Mutating a nanobody against a CASTOR ACT domain-containing protein

The target is a CASTOR ACT domain-containing protein from Actinomycetes: MNVGLTDLDDILKSLRVLNRGTYVYLPVEEVANLAEVLAVINEDEGSYAVAPAMVDVRIERFTCLTLDVHSALTSVGLTALVSTVLADAGIACNVIAGYYHDHLLVPEDKAEQAQALLAALPTKNR

The starting nanobody, numbered sequentially rather than by an antibody scheme, is: DVQLQASGGGSVQAGGSLRLSCVASQNLLLFYSMGWYRQVPGSQRERVALINLRSSKYAGSVEGRFTISRDNAKNSIYLQMNNLKPEDSAVYYCRAFAARAYWGQGTQVTVSS

Here is the predicted structure of the unmutated complex.
Amino acid sequence: MNVGLTDLDDILKSLRVLNRGTYVYLPVEEVANLAEVLAVINEDEGSYAVAPAMVDVRIERFTCLTLDVHSALTSVGLTALVSTVLADAGIACNVIAGYYHDHLLVPEDKAEQAQALLAALPTKNR
Amino acid sequence: DVQLQASGGGSVQAGGSLRLSCVASQNLLLFYSMGWYRQVPGSQRERVALINLRSSKYAGSVEGRFTISRDNAKNSIYLQMNNLKPEDSAVYYCRAFAARAYWGQGTQVTVSS
């Protein structure tokens, strides 16, 4: 990472983790209103949406944790740090890079642990 | 084990109405979406209507004429079909989706001119 240690520390001091609730992956054709989804990803095998879970559905559930940072720095160093922290704790993490923020999808049953680990990052390295 | 039982098909003259029903063996709140599909011989199934807890969506060819609805207390969805046309003739299938699709048996709709 070419961001200096002070710059990364400044990014971490401003980092907030916003819990946006529960999301599921489902075929895009199952979505009645595409304006409500987080993302649509088109792949050769088909197109899937990442959509809010509306009910207690029998689909694998993820919590969306959005990295709310004020820095204009790229996510190169931050995304790597975040992904490594979660991986070291055995937590799966799907990263969706938005135009404004990165969004992390973690298993619903690991979401509290994931959020606590990420919330500790601003204080852990200084 | 999800089972869907569709009924209410039949024969009707053009301009007439039919109401299809689909009863699920489980609570509808276990599904993200449910819907009605139709198929004529030699063609792929096409979606007619989709409903979830917030919204419904229709094929352009039936919008304004068909209405999908749900009754969670009866574990049922319905398709009210008004102003039927001969091109609406098909086997109609109820579908529910969660981690996979579940299909009901078809019910025949025949619209004579």

All structures and outcomes here are computed predictions, not measurements, and real binding may differ.

The first mutant carries L53K, R95N and A99G, and it ranks lower than the starting nanobody, which serves as the baseline. In that baseline, binder L53 rests against target M54 and V55, binder R95 forms a salt bridge with target E30, and binder A99 makes a backbone hydrogen bond with the backbone of target R58. The mutant has no reliable predicted placement, so its contacts are unknown. Asparagine cannot keep the salt bridge, and lysine brings charge to a nonpolar contact, but no single mutation can be blamed.

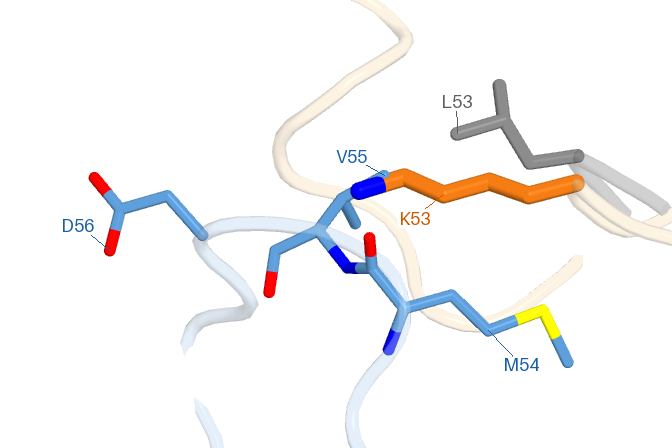
L53K overlaid on the baseline pose, with the old side chain in gray, the new one in orange and target M54, V55 and D56 in blue. Each close-up shows one of several predicted models, with close polar atoms joined by dashes; the discussion ignores those that don't recur across predictions.

With L29N, Y32N and F97P, the nanobody ranks far lower. All three original side chains pack against the target: L29 on V55, Y32 on L26, E30, M54 and V57, and F97 on P27 and E30. The replacements remove much of this nonpolar surface, which may be why no convincing complex emerges.

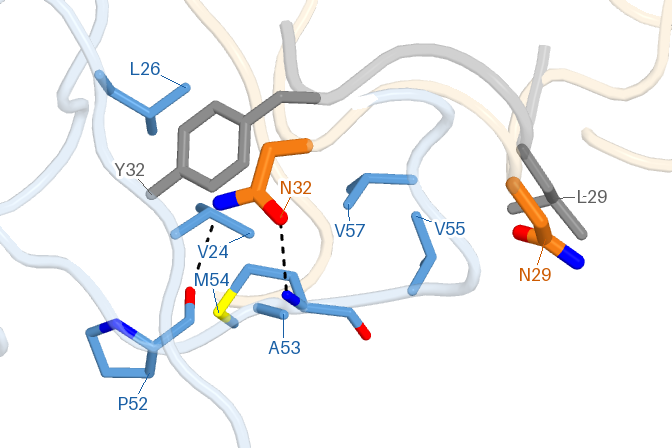
Y32N and L29N near target V24, L26, M54, V55 and V57.

Combining L30I, Y32K and R95N gives a mutant that ranks far lower too. Binder L30 originally lies against target R58, and their backbones share a hydrogen bond. The new arrangement is uncertain, but plausible costs include a charged lysine beside target L26 and V57 and, again, the missing salt bridge to target E30.

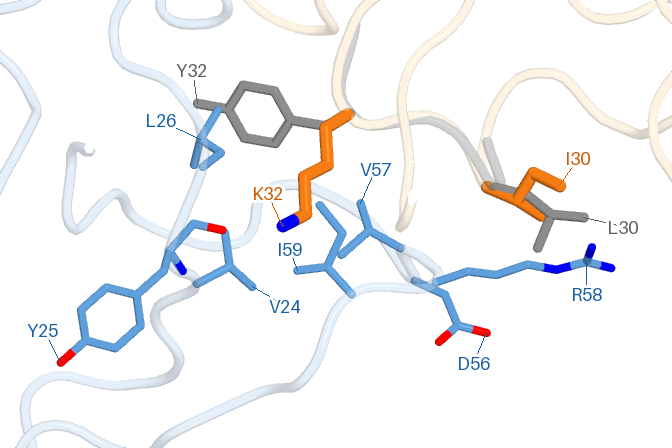
Y32K and L30I overlaid on the baseline pose, beside target L26, V57, R58 and I59.

The mutations L29Y, L30D and R54V together rank far below the baseline. They replace the leucines that touch target V55 and R58, along with an arginine that pairs with target E36 and leans on target M54. Without a dependable structure for the mutant, the contacts cannot say which change matters most.

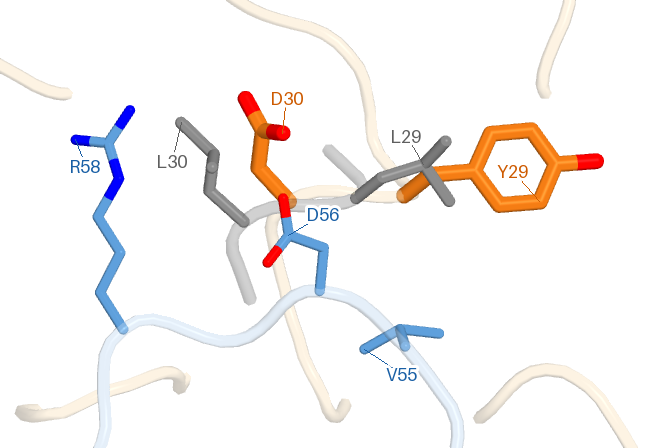
L30D and L29Y with target V55, D56 and R58.

The next mutant carries Y32I, K57R and F97L. It ranks higher and becomes the baseline. Binder I32 keeps the tyrosine's contacts with target L26 and V57, gives up E30 and M54, and reaches I59, so an aliphatic side chain now sits among aliphatic partners. Binder R57 retains the hydrogen bond to the backbone of target V31 and adds another to that of E29, as arginine's broad guanidinium group allows. Binder L97 still touches target E30, though no longer P27.

Nearby, binder N52 leaves target M54, settles against A32 and hydrogen bonds to the backbone of E30 and A32, while binder R54 loses its contacts with target E36 and M54. The gain may reflect this overall refitting, and it belongs to the three mutations as a set.

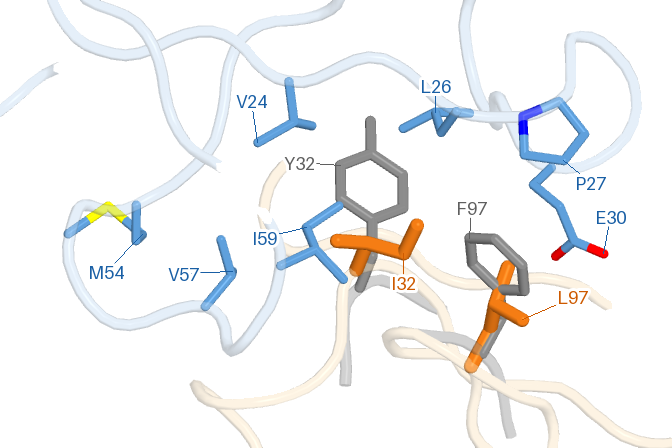
Y32I and F97L among target L26, P27, E30, M54, V57 and I59.

Adding L30W, I32M and N52W to this baseline produces a far lower rank. Binder L30 had been lying against target D56 and R58, I32 against the aliphatic patch, and N52 along the target backbone. The mutant cannot be placed with confidence. The tryptophans may be too bulky for these sites, and W52 lacks the amide that lets asparagine both donate and accept hydrogen bonds.

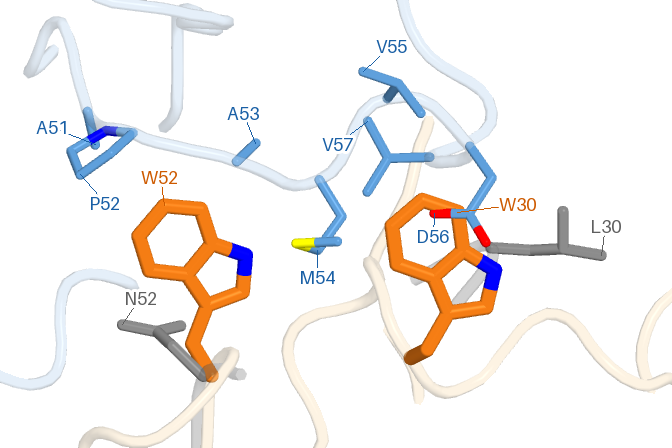
L30W and N52W overlaid on the baseline pose, with target residues A51 through V57.

A mutant with L29H, R95K and L97K ranks far lower. In the baseline, binder L29 touches target D56, while binder R95 and L97 converge on target E30, supplying charge and packing respectively. Lysines could in principle pair with that glutamate, yet no trustworthy pose results. Positive charge alone may be insufficient there, although the histidine could also be responsible.

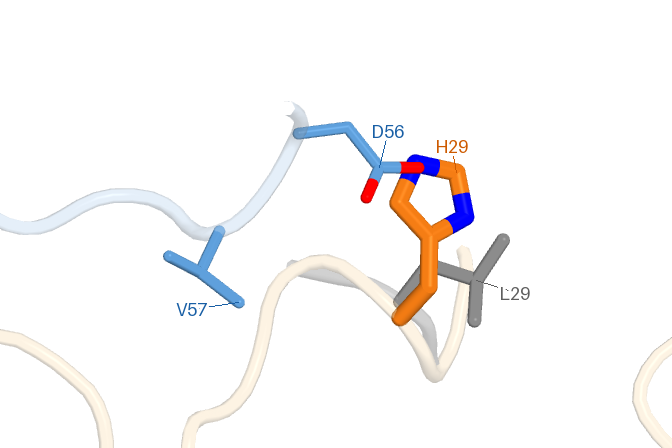
L29H overlaid on the baseline pose, next to target D56 and V57.

The single mutation L97F restores the starting residue and ranks far lower. Leucine packs against target E30, whereas with phenylalanine the prediction no longer settles on a clear complex. Since the starting nanobody accommodates this ring, its cost probably depends on the surrounding residues.

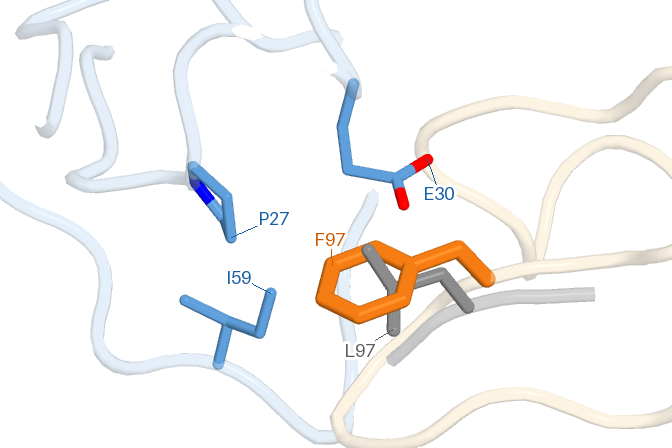
L97F beside target P27, E30 and I59.

Another reversion, I32Y, also ranks far lower. The isoleucine contacts target L26, V57 and I59, and the tyrosine mutant has no reliable placement. A large ring with a polar tip seems to suit this patch poorly once binder R57 and L97 are present.

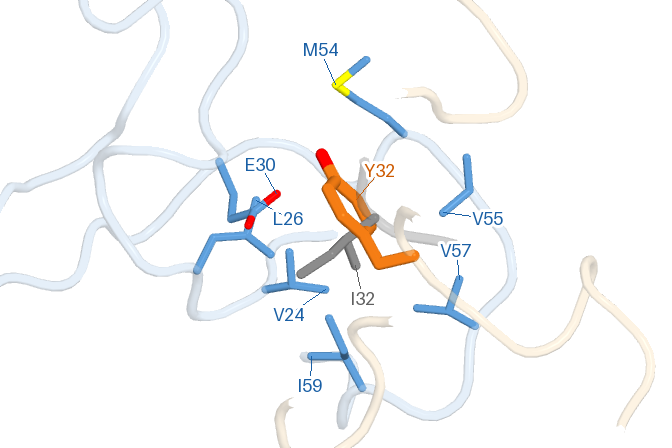
I32Y with target V24, L26, M54, V57 and I59.

When A98L is tried alone, the nanobody ranks far lower. Binder A98 only grazes target R58 and I59, so a longer side chain might seem a way to add packing. Instead the docking becomes uncertain. Leucine may lack room or may disturb its own loop, CDR3, but the contacts do not settle the cause.

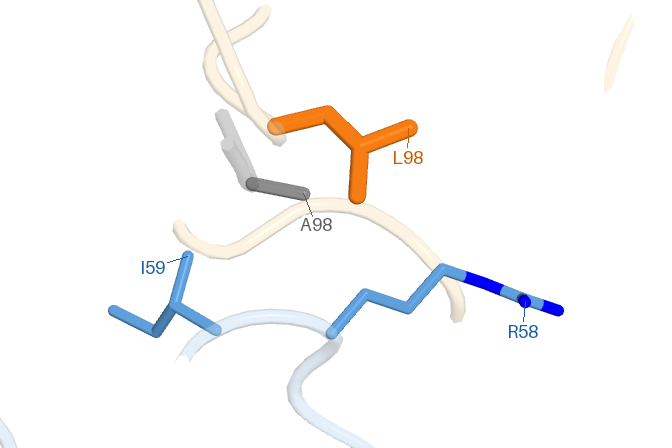
A98L next to target R58 and I59.

At the neighboring position, A99E ranks far higher and is carried into the baseline. The alanine makes only glancing contact with target R58 and I59. Glutamate forms a salt bridge with R58, and the backbones of the two residues share a hydrogen bond. Binder D1 also pairs with R58, and binder I32 extends its packing to target V24 and A53, although binder R47 stops packing on target E29. Matching the arginine's charge probably anchors CDR3 and helps seat the rest of the interface.

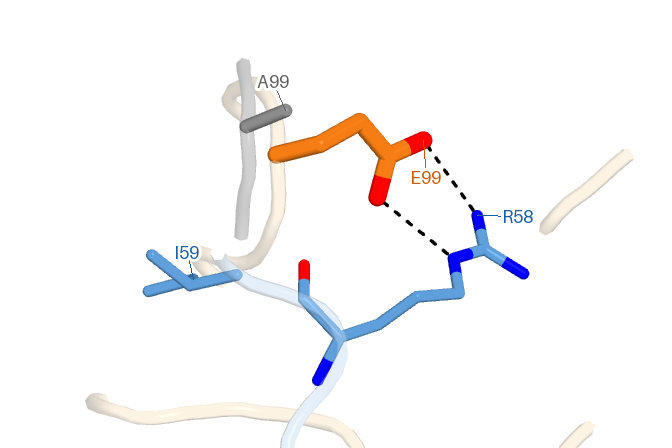
A99E next to target R58 and I59.

Against the new baseline, Y102A ranks far lower. Binder Y102 hydrogen bonds to target R58, which an alanine side chain cannot do, and the mutant yields no well-defined complex. The tyrosine appears to help hold that arginine, though its ring may also support the shape of CDR3.

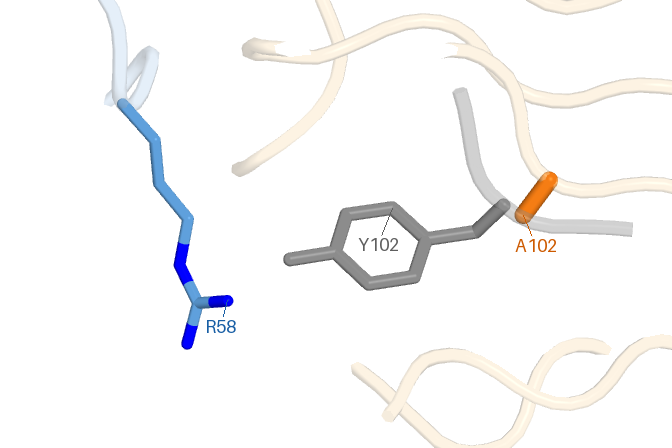
Y102A with target R58.

I32Y, now tried with binder E99 present, again ranks far lower. Here the isoleucine nestles among target V24, L26, A53, V57 and I59, and replacing it leaves the pose unresolved. The added salt bridges evidently do not compensate for what is probably a poor fit in this hydrophobic patch.

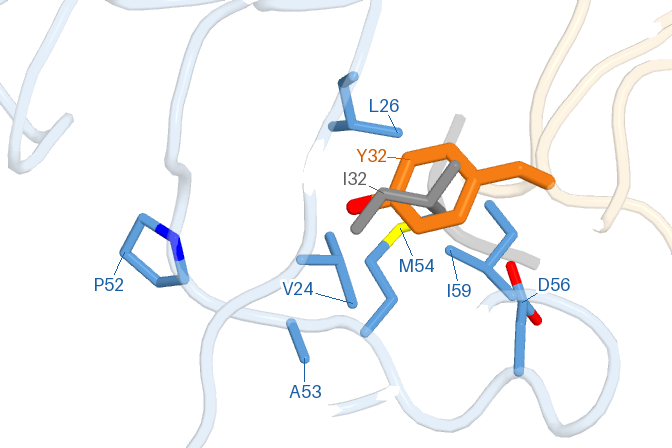
I32Y among target V24, L26, A53, M54 and I59.

The combination of N52D, R57K and L97F ranks lower. Binder D52 keeps its hydrogen bond to the backbone of target A32 but loses that to E30, and it lies near the like charge of target E36. Binder K57 holds the backbone of target V31 but not E29. Binder F97 adds contact with target P27, and binder R54 with E36, yet binder D1 loses its salt bridge and I32 withdraws from target V24 and A53. The losses seem to outweigh the new packing, though this mutant cannot apportion them.

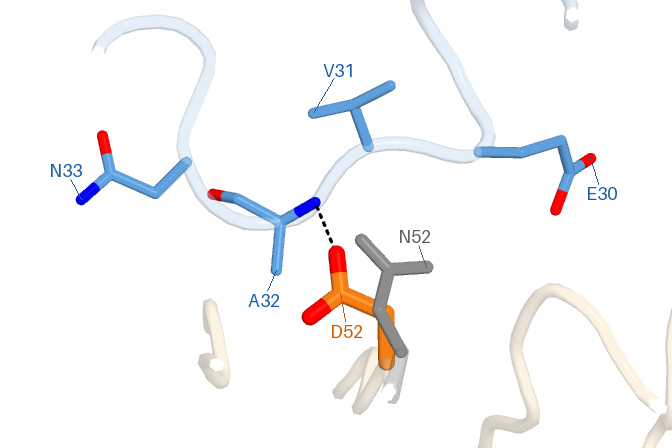
N52D beside target E30, V31, A32 and N33.

Taken by itself, N52D ranks lower than the baseline. The asparagine's hydrogen bonds to the backbone of target E30 and A32 disappear, as does its packing on A32, and the aspartate again sits near target E36. Binder R54 gains contact with E36, but binder S33 loses its hydrogen bond to target E30, and binder I32 loses target V24 and A53. Aspartate has nearly the same shape as asparagine, so the likely causes are charge repulsion and the missing hydrogen bond donor.

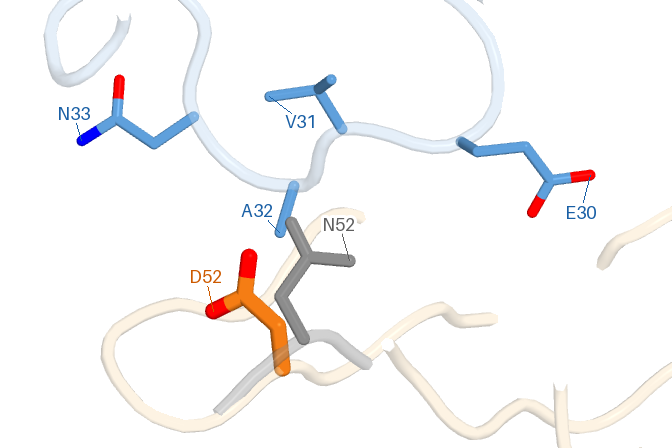
N52D with target residues E30 through N33.

L97F alone, on the baseline containing E99, ranks lower. The ring touches target P27 as well as E30, but binder R47 loses its salt bridge to E30, binder I32 loses target A53, and binder E99 loses its backbone hydrogen bond to target R58. The larger side chain may gain its local contact by nudging the rest of the interface out of position.

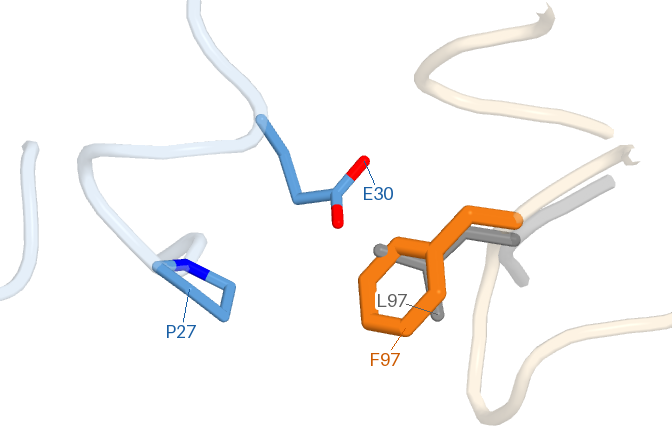
L97F against target P27 and E30.

The best design overall carries Y32I, K57R, F97L and A99E. It ranks far higher than the start, and its interface is predicted with moderate confidence. Its sequence is: DVQLQASGGGSVQAGGSLRLSCVASQNLLLFISMGWYRQVPGSQRERVALINLRSSRYAGSVEGRFTISRDNAKNSIYLQMNNLKPEDSAVYYCRALAERAYWGQGTQVTVSS

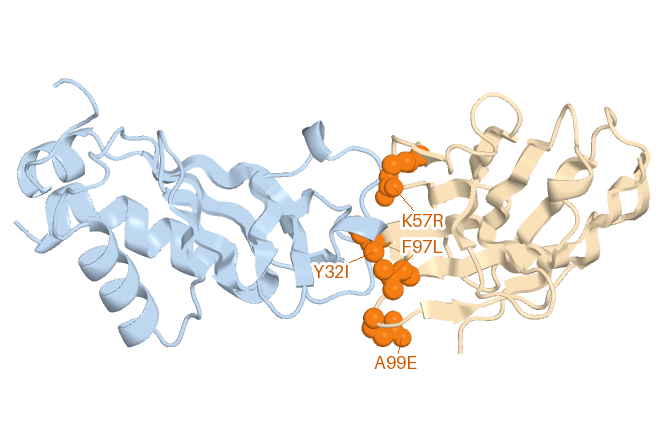
The whole complex, with the target in pale blue, the binder in pale orange and the side chains changed by Y32I, K57R, F97L and A99E as orange spheres.

The predictions favor a binder that engages target R58, target E30 and the hydrophobic patch around target L26 and V57. For R58, they favor glutamate at binder position 99 and tyrosine at 102, accompanied by D1 and the backbone of L30. For the patch, they favor a compact, branched isoleucine at binder position 32. Target E30 is met by binder R47, R95 and S33, with leucine preferred at 97, while the adjoining target backbone takes hydrogen bonds from a neutral asparagine at binder position 52 and an arginine at 57. The evidence is firmest at binder positions 32, 52, 97, 98, 99 and 102, where single mutations isolate the effect.

Within this arrangement, the predictions disfavor tyrosine at 32, phenylalanine at 97, leucine in place of the small alanine at 98, alanine at 102 and a negative charge at 52. Acidic side chains are expected to help binding where they face target R58, and to hinder it where they approach target E36.